Reshaping a minibinder against a bacterial DUF6916 domain-containing protein

The binder covered a surface of β-strands and adjoining loops on a bacterial DUF6916 domain-containing protein, where hydrophobic side chains lay among polar and charged ones.

Target sequence: MLEGLTAAQFSSRIGESFVLRLDGGEPPELELVLSEVAEGPVDPRPPEARRAPFSLLFRGPASPALPQRIYKLRHRELGELEIFLVPIRRDAQGLVYEAIFG

Starting binder, 68 residues in three helices: NKKELTERIFRFLRIEAYNIVQEAGEEDPEEFNEAFKEILYELVSEAIEKGLVDKKEAEEYLEIALGQ

Here is the predicted structure of the unmutated complex.
């Protein structure tokens, strides 16, 4: 699923919603909005071995806070994606999460 | 500025922890998540010991990233 995705495919979707389901949670679904596509750090391995590294930043509500883990996110055009998210800061707009594509 | 540098260090450590667990080949999502927590904690602790990041800032970061 994620092996074919590049930073460029996400750059055109900044501002779009990715929805995850919280099993047994309230609310039952949580909306994350893609806010940034960021280049990853320099990778010492040869670039022909893999795609260029990048990260996605998502904004979510201040509550609930999602613990770091792999989540299934749904996007209306990209379908279902398994994405590892880490909350990285809390600000006046809520929580920011980073998804690592390395 | 120092705050911006600290955030860059945390991001580097997050990516490093992710890559270590990914390269180890853990396929179970729950085991992946726990391994990431342990490795990130170790990397941040090492950064504190080496004076690369402020201890209080690092503890606040770990609370957000790994659990509250």
């Amino acid at each position: 699923m994620l092996e074919g995705l590049t930073a460029a495919q996400f750059s055109s979707r900044i501002g779009e919603s990715f929805v995850l389901r919280l099993d047994g949670g309230e609310p039952p679904e949580l909306e994350l909005v893609l806010s940034e596509v960021a280049e990853g750090p320099v990778d010492p391995r040869p670039p022909e071995a893999r795609r260029a590294p990048f990260s996605l930043l998502f904004r979510g509500p201040a509550s609930p806070a999602l613990p770091q883990r792999i989540y299934k996110l749904r996007h209306r055009e990209l379908g279902e994606l398994e994405i590892f998210l880490v909350p990285i800061r809390r600000d006046a707009q809520g929580l920011v999460y980073e998804a690592i594509f390395g | 500025n120092k705050k911006e540098l600290t955030e860059r260090i945390f991001r580097f450590l997050r990516i490093e922890a992710y890559n270590i667990v990914q390269e180890a080949g853990e396929e179970d999502p729950e085991e992946f998540n726990e391994a990431f927590k342990e490795i990130l904690y170790e990397l941040v602790s090492e950064a504190i010991e080496k004076g690369l990041v402020d201890k209080k800032e690092a503890e606040e970061y770990l609370e957000i990233a790994l659990g509250q």

Nothing was measured in the laboratory, so every structure and outcome here is a computational prediction. Each variant was built on the parent sequence, the best design so far, and its substitutions were carried forward only if predicted binding improved.

1. R14H+E30Q+F36W+K37D changed helices 1 and 2. Binder R14 had lain against target V86 and I88 and paired with E98, while binder E30 paired with target R69. Binder F36 covered target Q68, F84 and V86, and binder K37 grazed Q68. In silico, affinity declined relative to the parent sequence. H14 hydrogen-bonded to E98 and D37 to Q68, Q30 lost R69, and W36 kept the same neighbours. The binder shifted and lost contacts with target I70, which may explain the decline without implicating any one substitution.

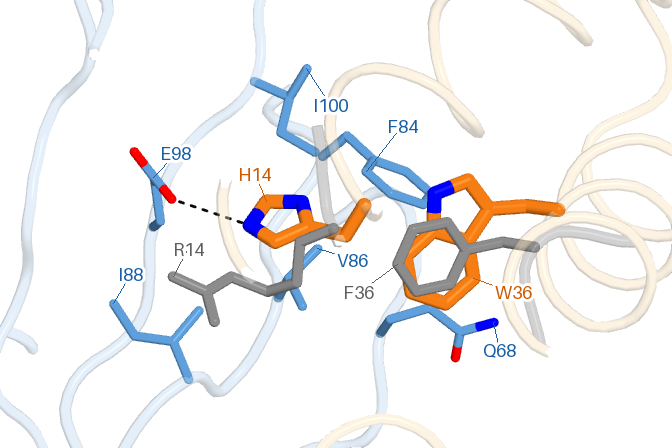
Binder F36W and R14H, with old side chains in gray, new ones in orange, and target Q68, F84, V86, I88 and E98 in blue. Throughout, dashed lines are the polar contacts of just the one model drawn; only those that persist from model to model count as bonds in the text.

2. In R11Y+F32Y+N33L+A65F, binder R11 had bonded to target S55 and E98, and binder F32 had rested on target I70 and F84. Binder N33 engaged target Q68 through I70, and binder A65 brushed target Q68, V86 and P87. Carrying these substitutions, the binder was greatly impaired in predicted binding compared with the parent sequence. It could not be placed reliably, so lost polar bonds are only a possible cause.

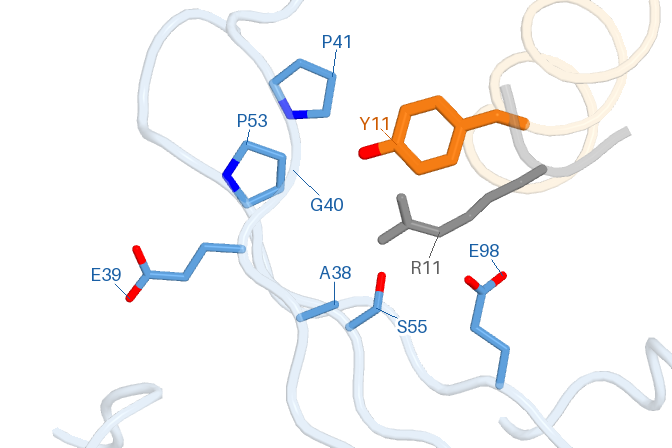
Binder R11Y with target E39, P41, S55 and E98.

3. F36Y added a hydroxyl to the helix 2 ring lying on target Q68, F84 and V86. Relative to the parent sequence, it weakened the modelled interaction. No dependable structure emerged, but a hydroxyl may be costly to bury against this largely hydrophobic patch.

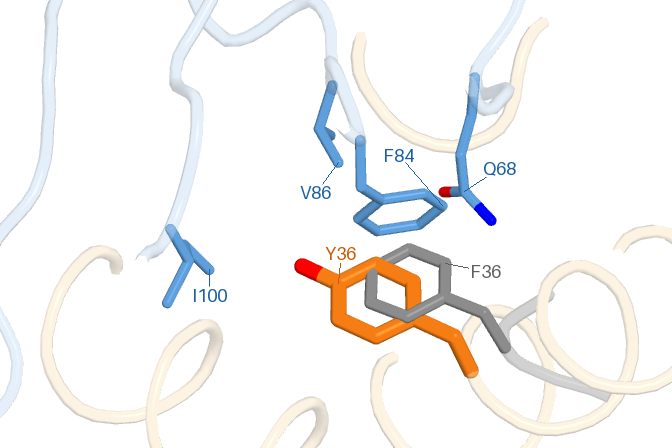
Binder F36Y with target Q68, F84 and V86.

4. R14F+I15M+N19R+K37R removed a salt bridge to target E98. Binder I15 had only skimmed target S55 and I100, as binder N19 and K37 had target G102 and Q68, respectively. Computed affinity was on par with the parent sequence. F14 settled against target F84, V86, E98 and I100, M15 met target P41, P53 and I100, and R37 hydrogen-bonded to Q68. The added packing may have offset the lost salt bridge and lost contacts with target I70.

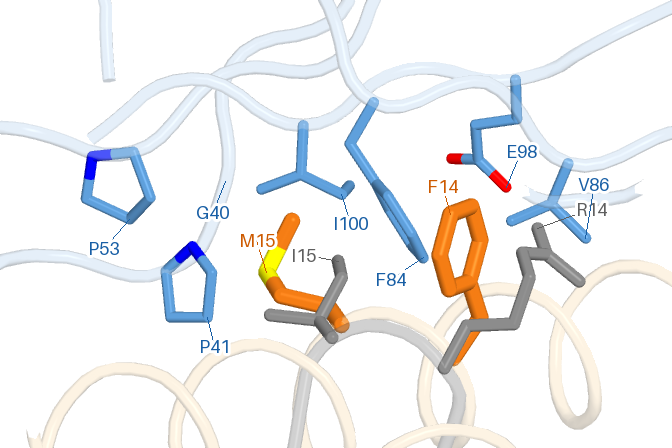
Binder R14F and I15M with target P41, P53, F84, V86, E98 and I100.

5. Y18R replaced a helix 1 ring resting on target F84 and I100. The binder was essentially unchanged from the parent sequence in predicted binding. R18 still touched I100 and hydrogen-bonded to the target backbone at I100 and G102, apparently a fair trade for aromatic packing.

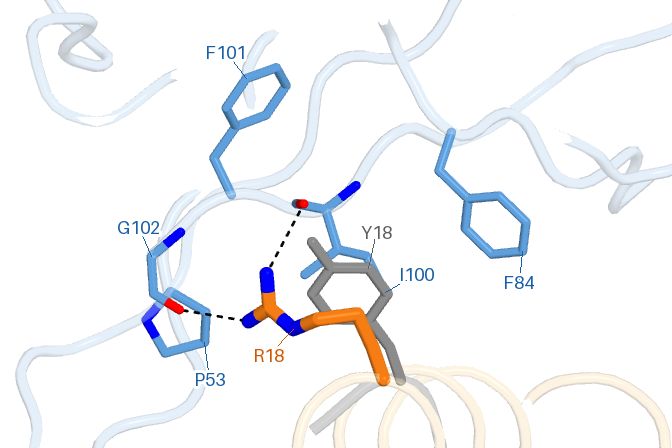
Binder Y18R with target F84, I100 and G102.

6. E30D shortened the helix 2 side chain paired with target R69. It made the computed interaction neither stronger nor weaker than that of the parent sequence. D30 had no lasting target contact, suggesting that the salt bridge was worth little, as is common for pairs exposed to water.

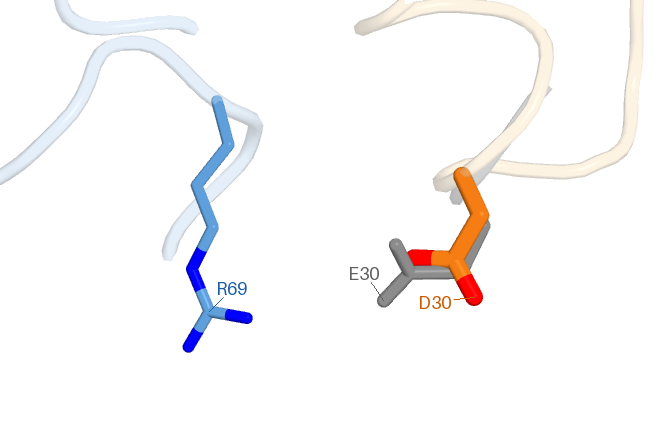
Binder E30D with target R69.

7. L66M altered a helix 3 residue that just reached target Q68. In silico, affinity fell below that of the parent sequence. M66 made no persistent contact, while binder F32 and N33 lost their hold on target I70 and N33 engaged Q68 more closely. The harm may therefore have been indirect.

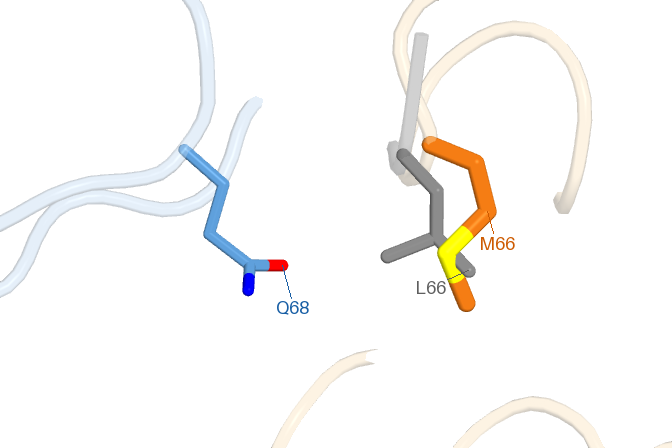
Binder L66M with target Q68.

8. F12I replaced a helix 1 residue with no stable partner on the target. Carrying it, the binder was expected to bind about as well as the parent sequence. I12 picked up target P41, a contact that seemed to add little.

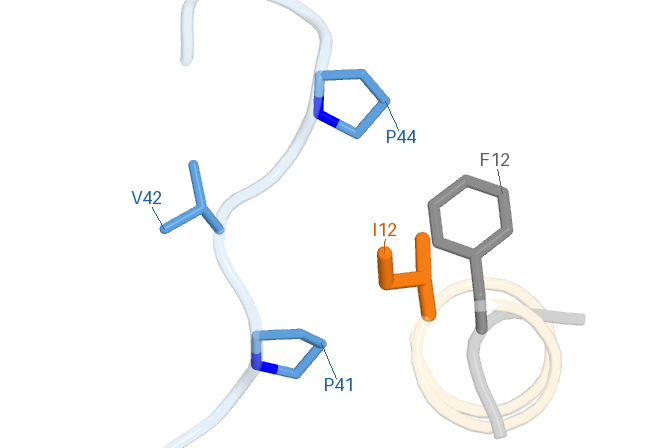
Binder F12I with target P41, V42 and P44.

9. N33S shortened a helix 2 residue that leaned on target R69, bonded to the backbone of target I70 and used its own backbone to bond to target Q68. Relative to the parent sequence, it strengthened the predicted interaction. S33 gave up the I70 bond but added hydrogen bonds to the backbone and side chain of Q68, probably because a small hydroxyl fitted well beside that loop. This variant became the parent sequence.

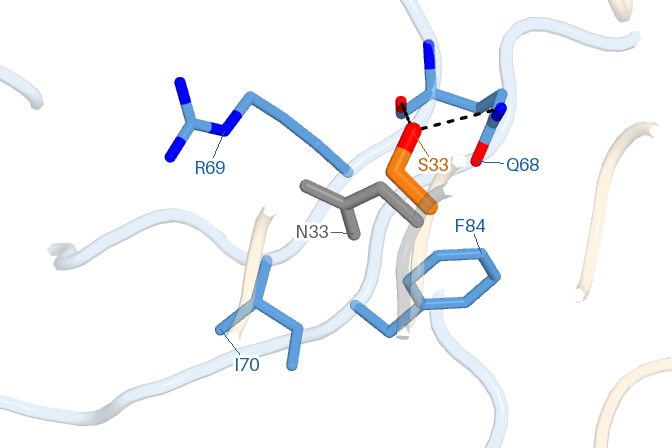
Binder N33S with target Q68, R69 and I70.

10. In R14K+Y18S+E23R+S33V, binder R14 and Y18 had together covered target F84, V86, I88, E98 and I100. Binder S33 held target Q68 and R69, and binder E23 had no regular partner. Computed affinity dropped far below that of the parent sequence. No trustworthy placement was found, though losing both the ring at 18 and the hydroxyl at 33 could have been responsible.

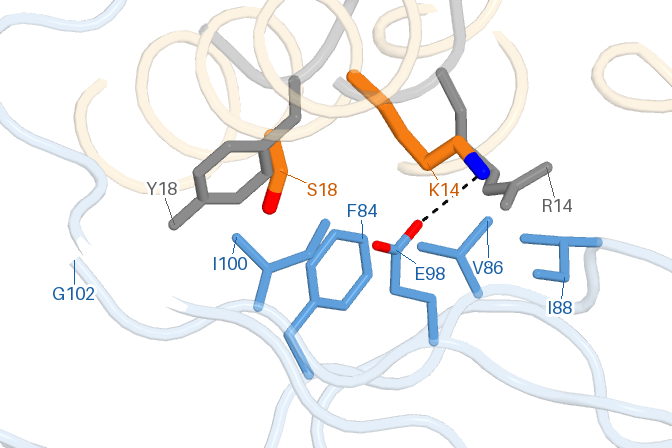
Binder R14K and Y18S with target F84, V86, I88, E98 and I100.

11. S33L exchanged the serine bonded to target Q68 for leucine. With this alone, the binder was severely impaired in predicted binding relative to the parent sequence. Its position on the target was uncertain. Leucine is bulky and its side chain cannot hydrogen-bond, a likely liability shared by the earlier variants containing L33 or V33.

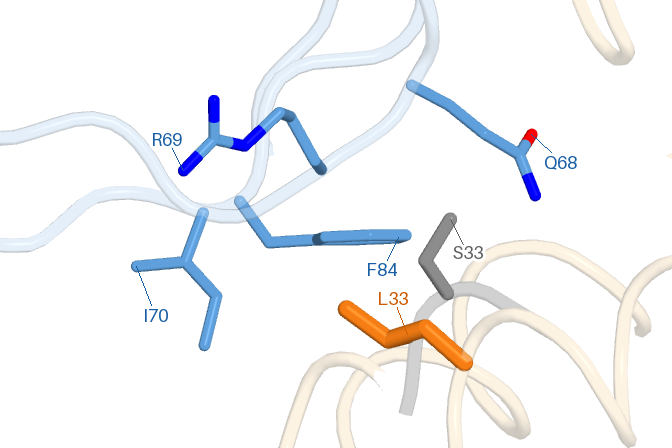
Binder S33L with target Q68, R69 and I70.

12. I15H+E23D+F36W+I64L spanned all three helices. Binder I15 had touched target P41 and I100, and binder E23 was unengaged. Binder F36 lay on target Q68, F84 and V86, and binder I64 on target P87, I88 and R89. The set made the modelled interaction far stronger than that of the parent sequence, and the variant took its place. H15 added a hydrogen bond to target E98, D23 formed a salt bridge with target R45, and W36 and L64 kept their predecessors' partners. Binder K37 and A65 gained bonds to the Q68 backbone as S33 lost some contacts. The new polar links plausibly helped, but no substitution can be credited alone.

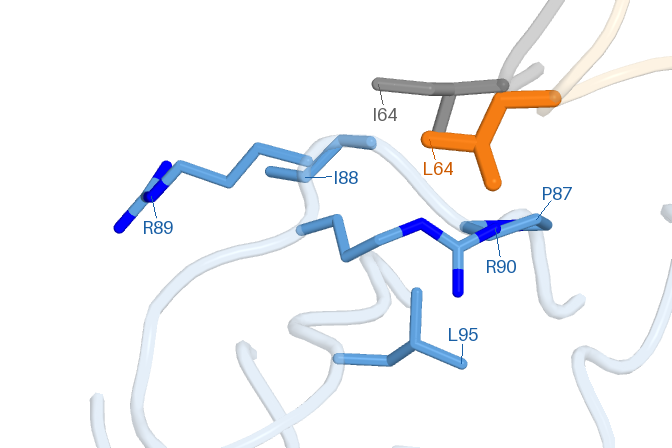
Binder I64L with target P87, I88 and R89.

13. In R11E+D23T+K37Y+L64F, binder R11 had held target E39, S55 and E98. Binder D23, K37 and L64 had engaged target R45, Q68 and P87 through R89, respectively. In silico, affinity declined steeply from that of the parent sequence. E11 put a negative charge beside E98, T23 kept only a hydrogen bond to R45, and Y37 scarcely reached Q68. Repulsion and lost bonds probably contributed, even though F64 extended to target R90 and L95.

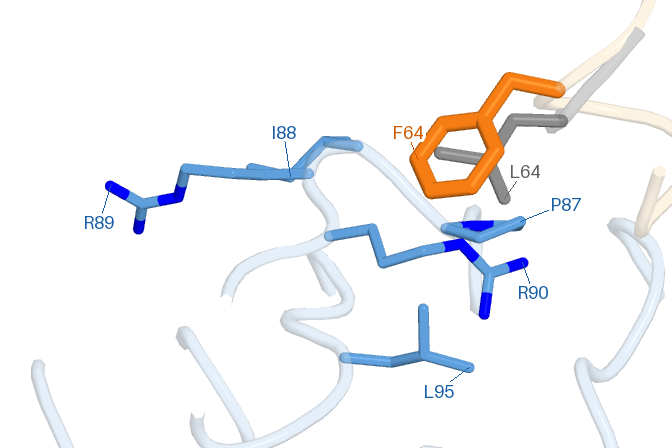
Binder L64F with target P87, I88, R89, R90 and L95.

14. H15E replaced the helix 1 histidine that touched target P41 and I100 and bonded to target E98. Carrying it, the binder was predicted to bind less well than the parent sequence. E15 still met I100 but sat close to the like charge of E98, and bonds to target R45 and the Q68 backbone disappeared. Repulsion is the likely cause, since isoleucine, methionine and histidine had all been accommodated here.

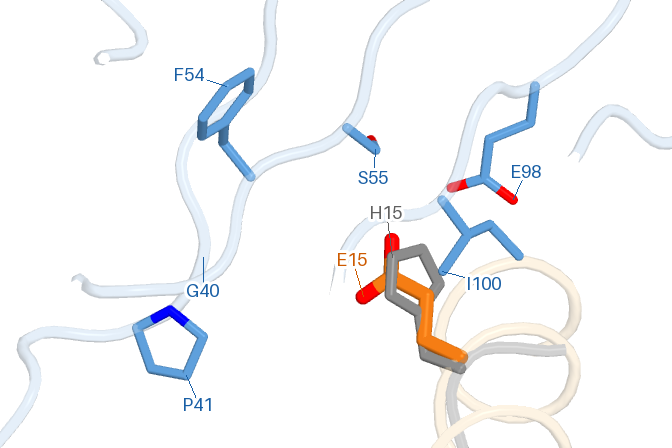
Binder H15E with target P41, E98 and I100.

15. In F12E+P29I+L64I+A65V, binder F12 had grazed target P41, and binder P29 had rested on target I70. Binder L64 lay along target P87 through R89, and binder A65 bonded backbone to backbone with target Q68. Relative to the parent sequence, the set made the predicted interaction much weaker. E12 and I29 kept similar contacts, but I64 lost R89, and V65 met target V86 instead of bonding to Q68. Branched side chains may have unsettled helix 3, although their effect was not isolated.

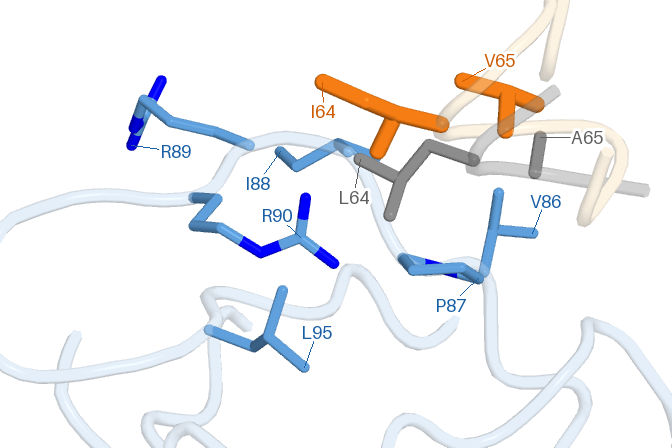
Binder L64I and A65V with target V86, P87, I88 and R89.

16. W36L removed the large helix 2 ring covering target Q68, F84 and V86. Computed affinity fell sharply relative to the parent sequence. L36 reached only F84, and the hydrogen bonds of binder R11 and H15 were partly lost or rearranged. Leucine was probably too small to span the patch.

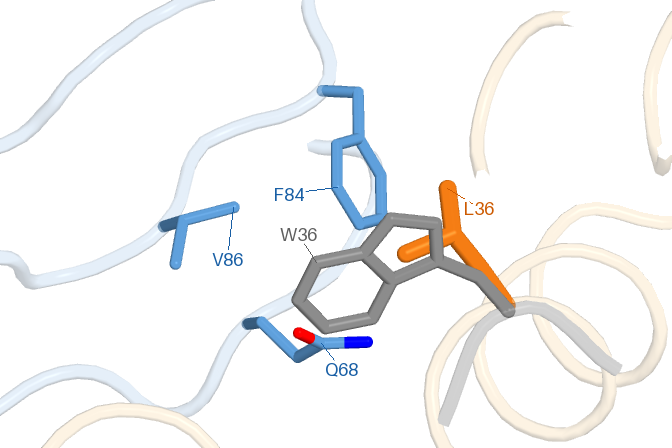
Binder W36L with target Q68, F84 and V86.

The best design overall was variant 12, which carried I15H+E23D+N33S+F36W+I64L relative to the start. Its predicted binding was far better than that of the starting binder, and its interface was modelled with confidence.

Final sequence: NKKELTERIFRFLRHEAYNIVQDAGEEDPEEFSEAWKEILYELVSEAIEKGLVDKKEAEEYLELALGQ

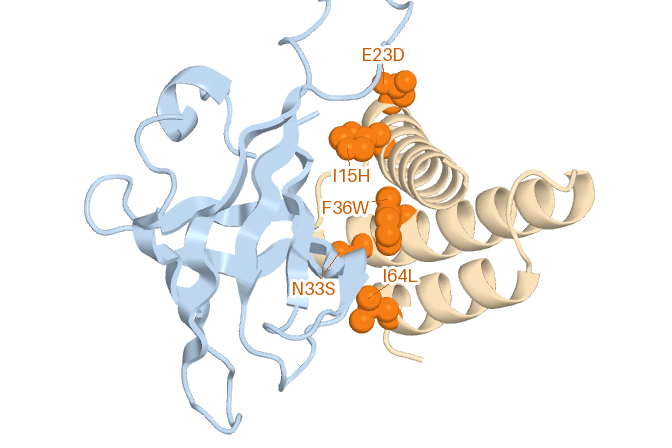
The final complex, with the target in pale blue, the binder in pale orange and side chains that differ from the start as orange spheres.

The predictions favored a binder that covered the target's hydrophobic strands and bonded to the polar groups around them. Position 36 was best served by an aromatic ring without a hydroxyl over target F84 and V86, as both tyrosine and leucine fared worse. Binder Y18, F32 and L64 extended this packing to target I100, I70 and P87 through R89, respectively. Beside target Q68, position 33 favored a small polar residue, serine over asparagine, and hydrophobic replacements there are best avoided.

Around target E98, the favored design offered R11, R14 and H15 as positive charges or hydrogen-bond donors, although the salt bridge from position 14 appeared replaceable. The predictions argued against an acidic residue at 15 and probably at 11. The pairing of binder D23 with target R45, and the bonds from binder K37 and A65 to target Q68, belonged to the best combination, but their separate worth remained untested.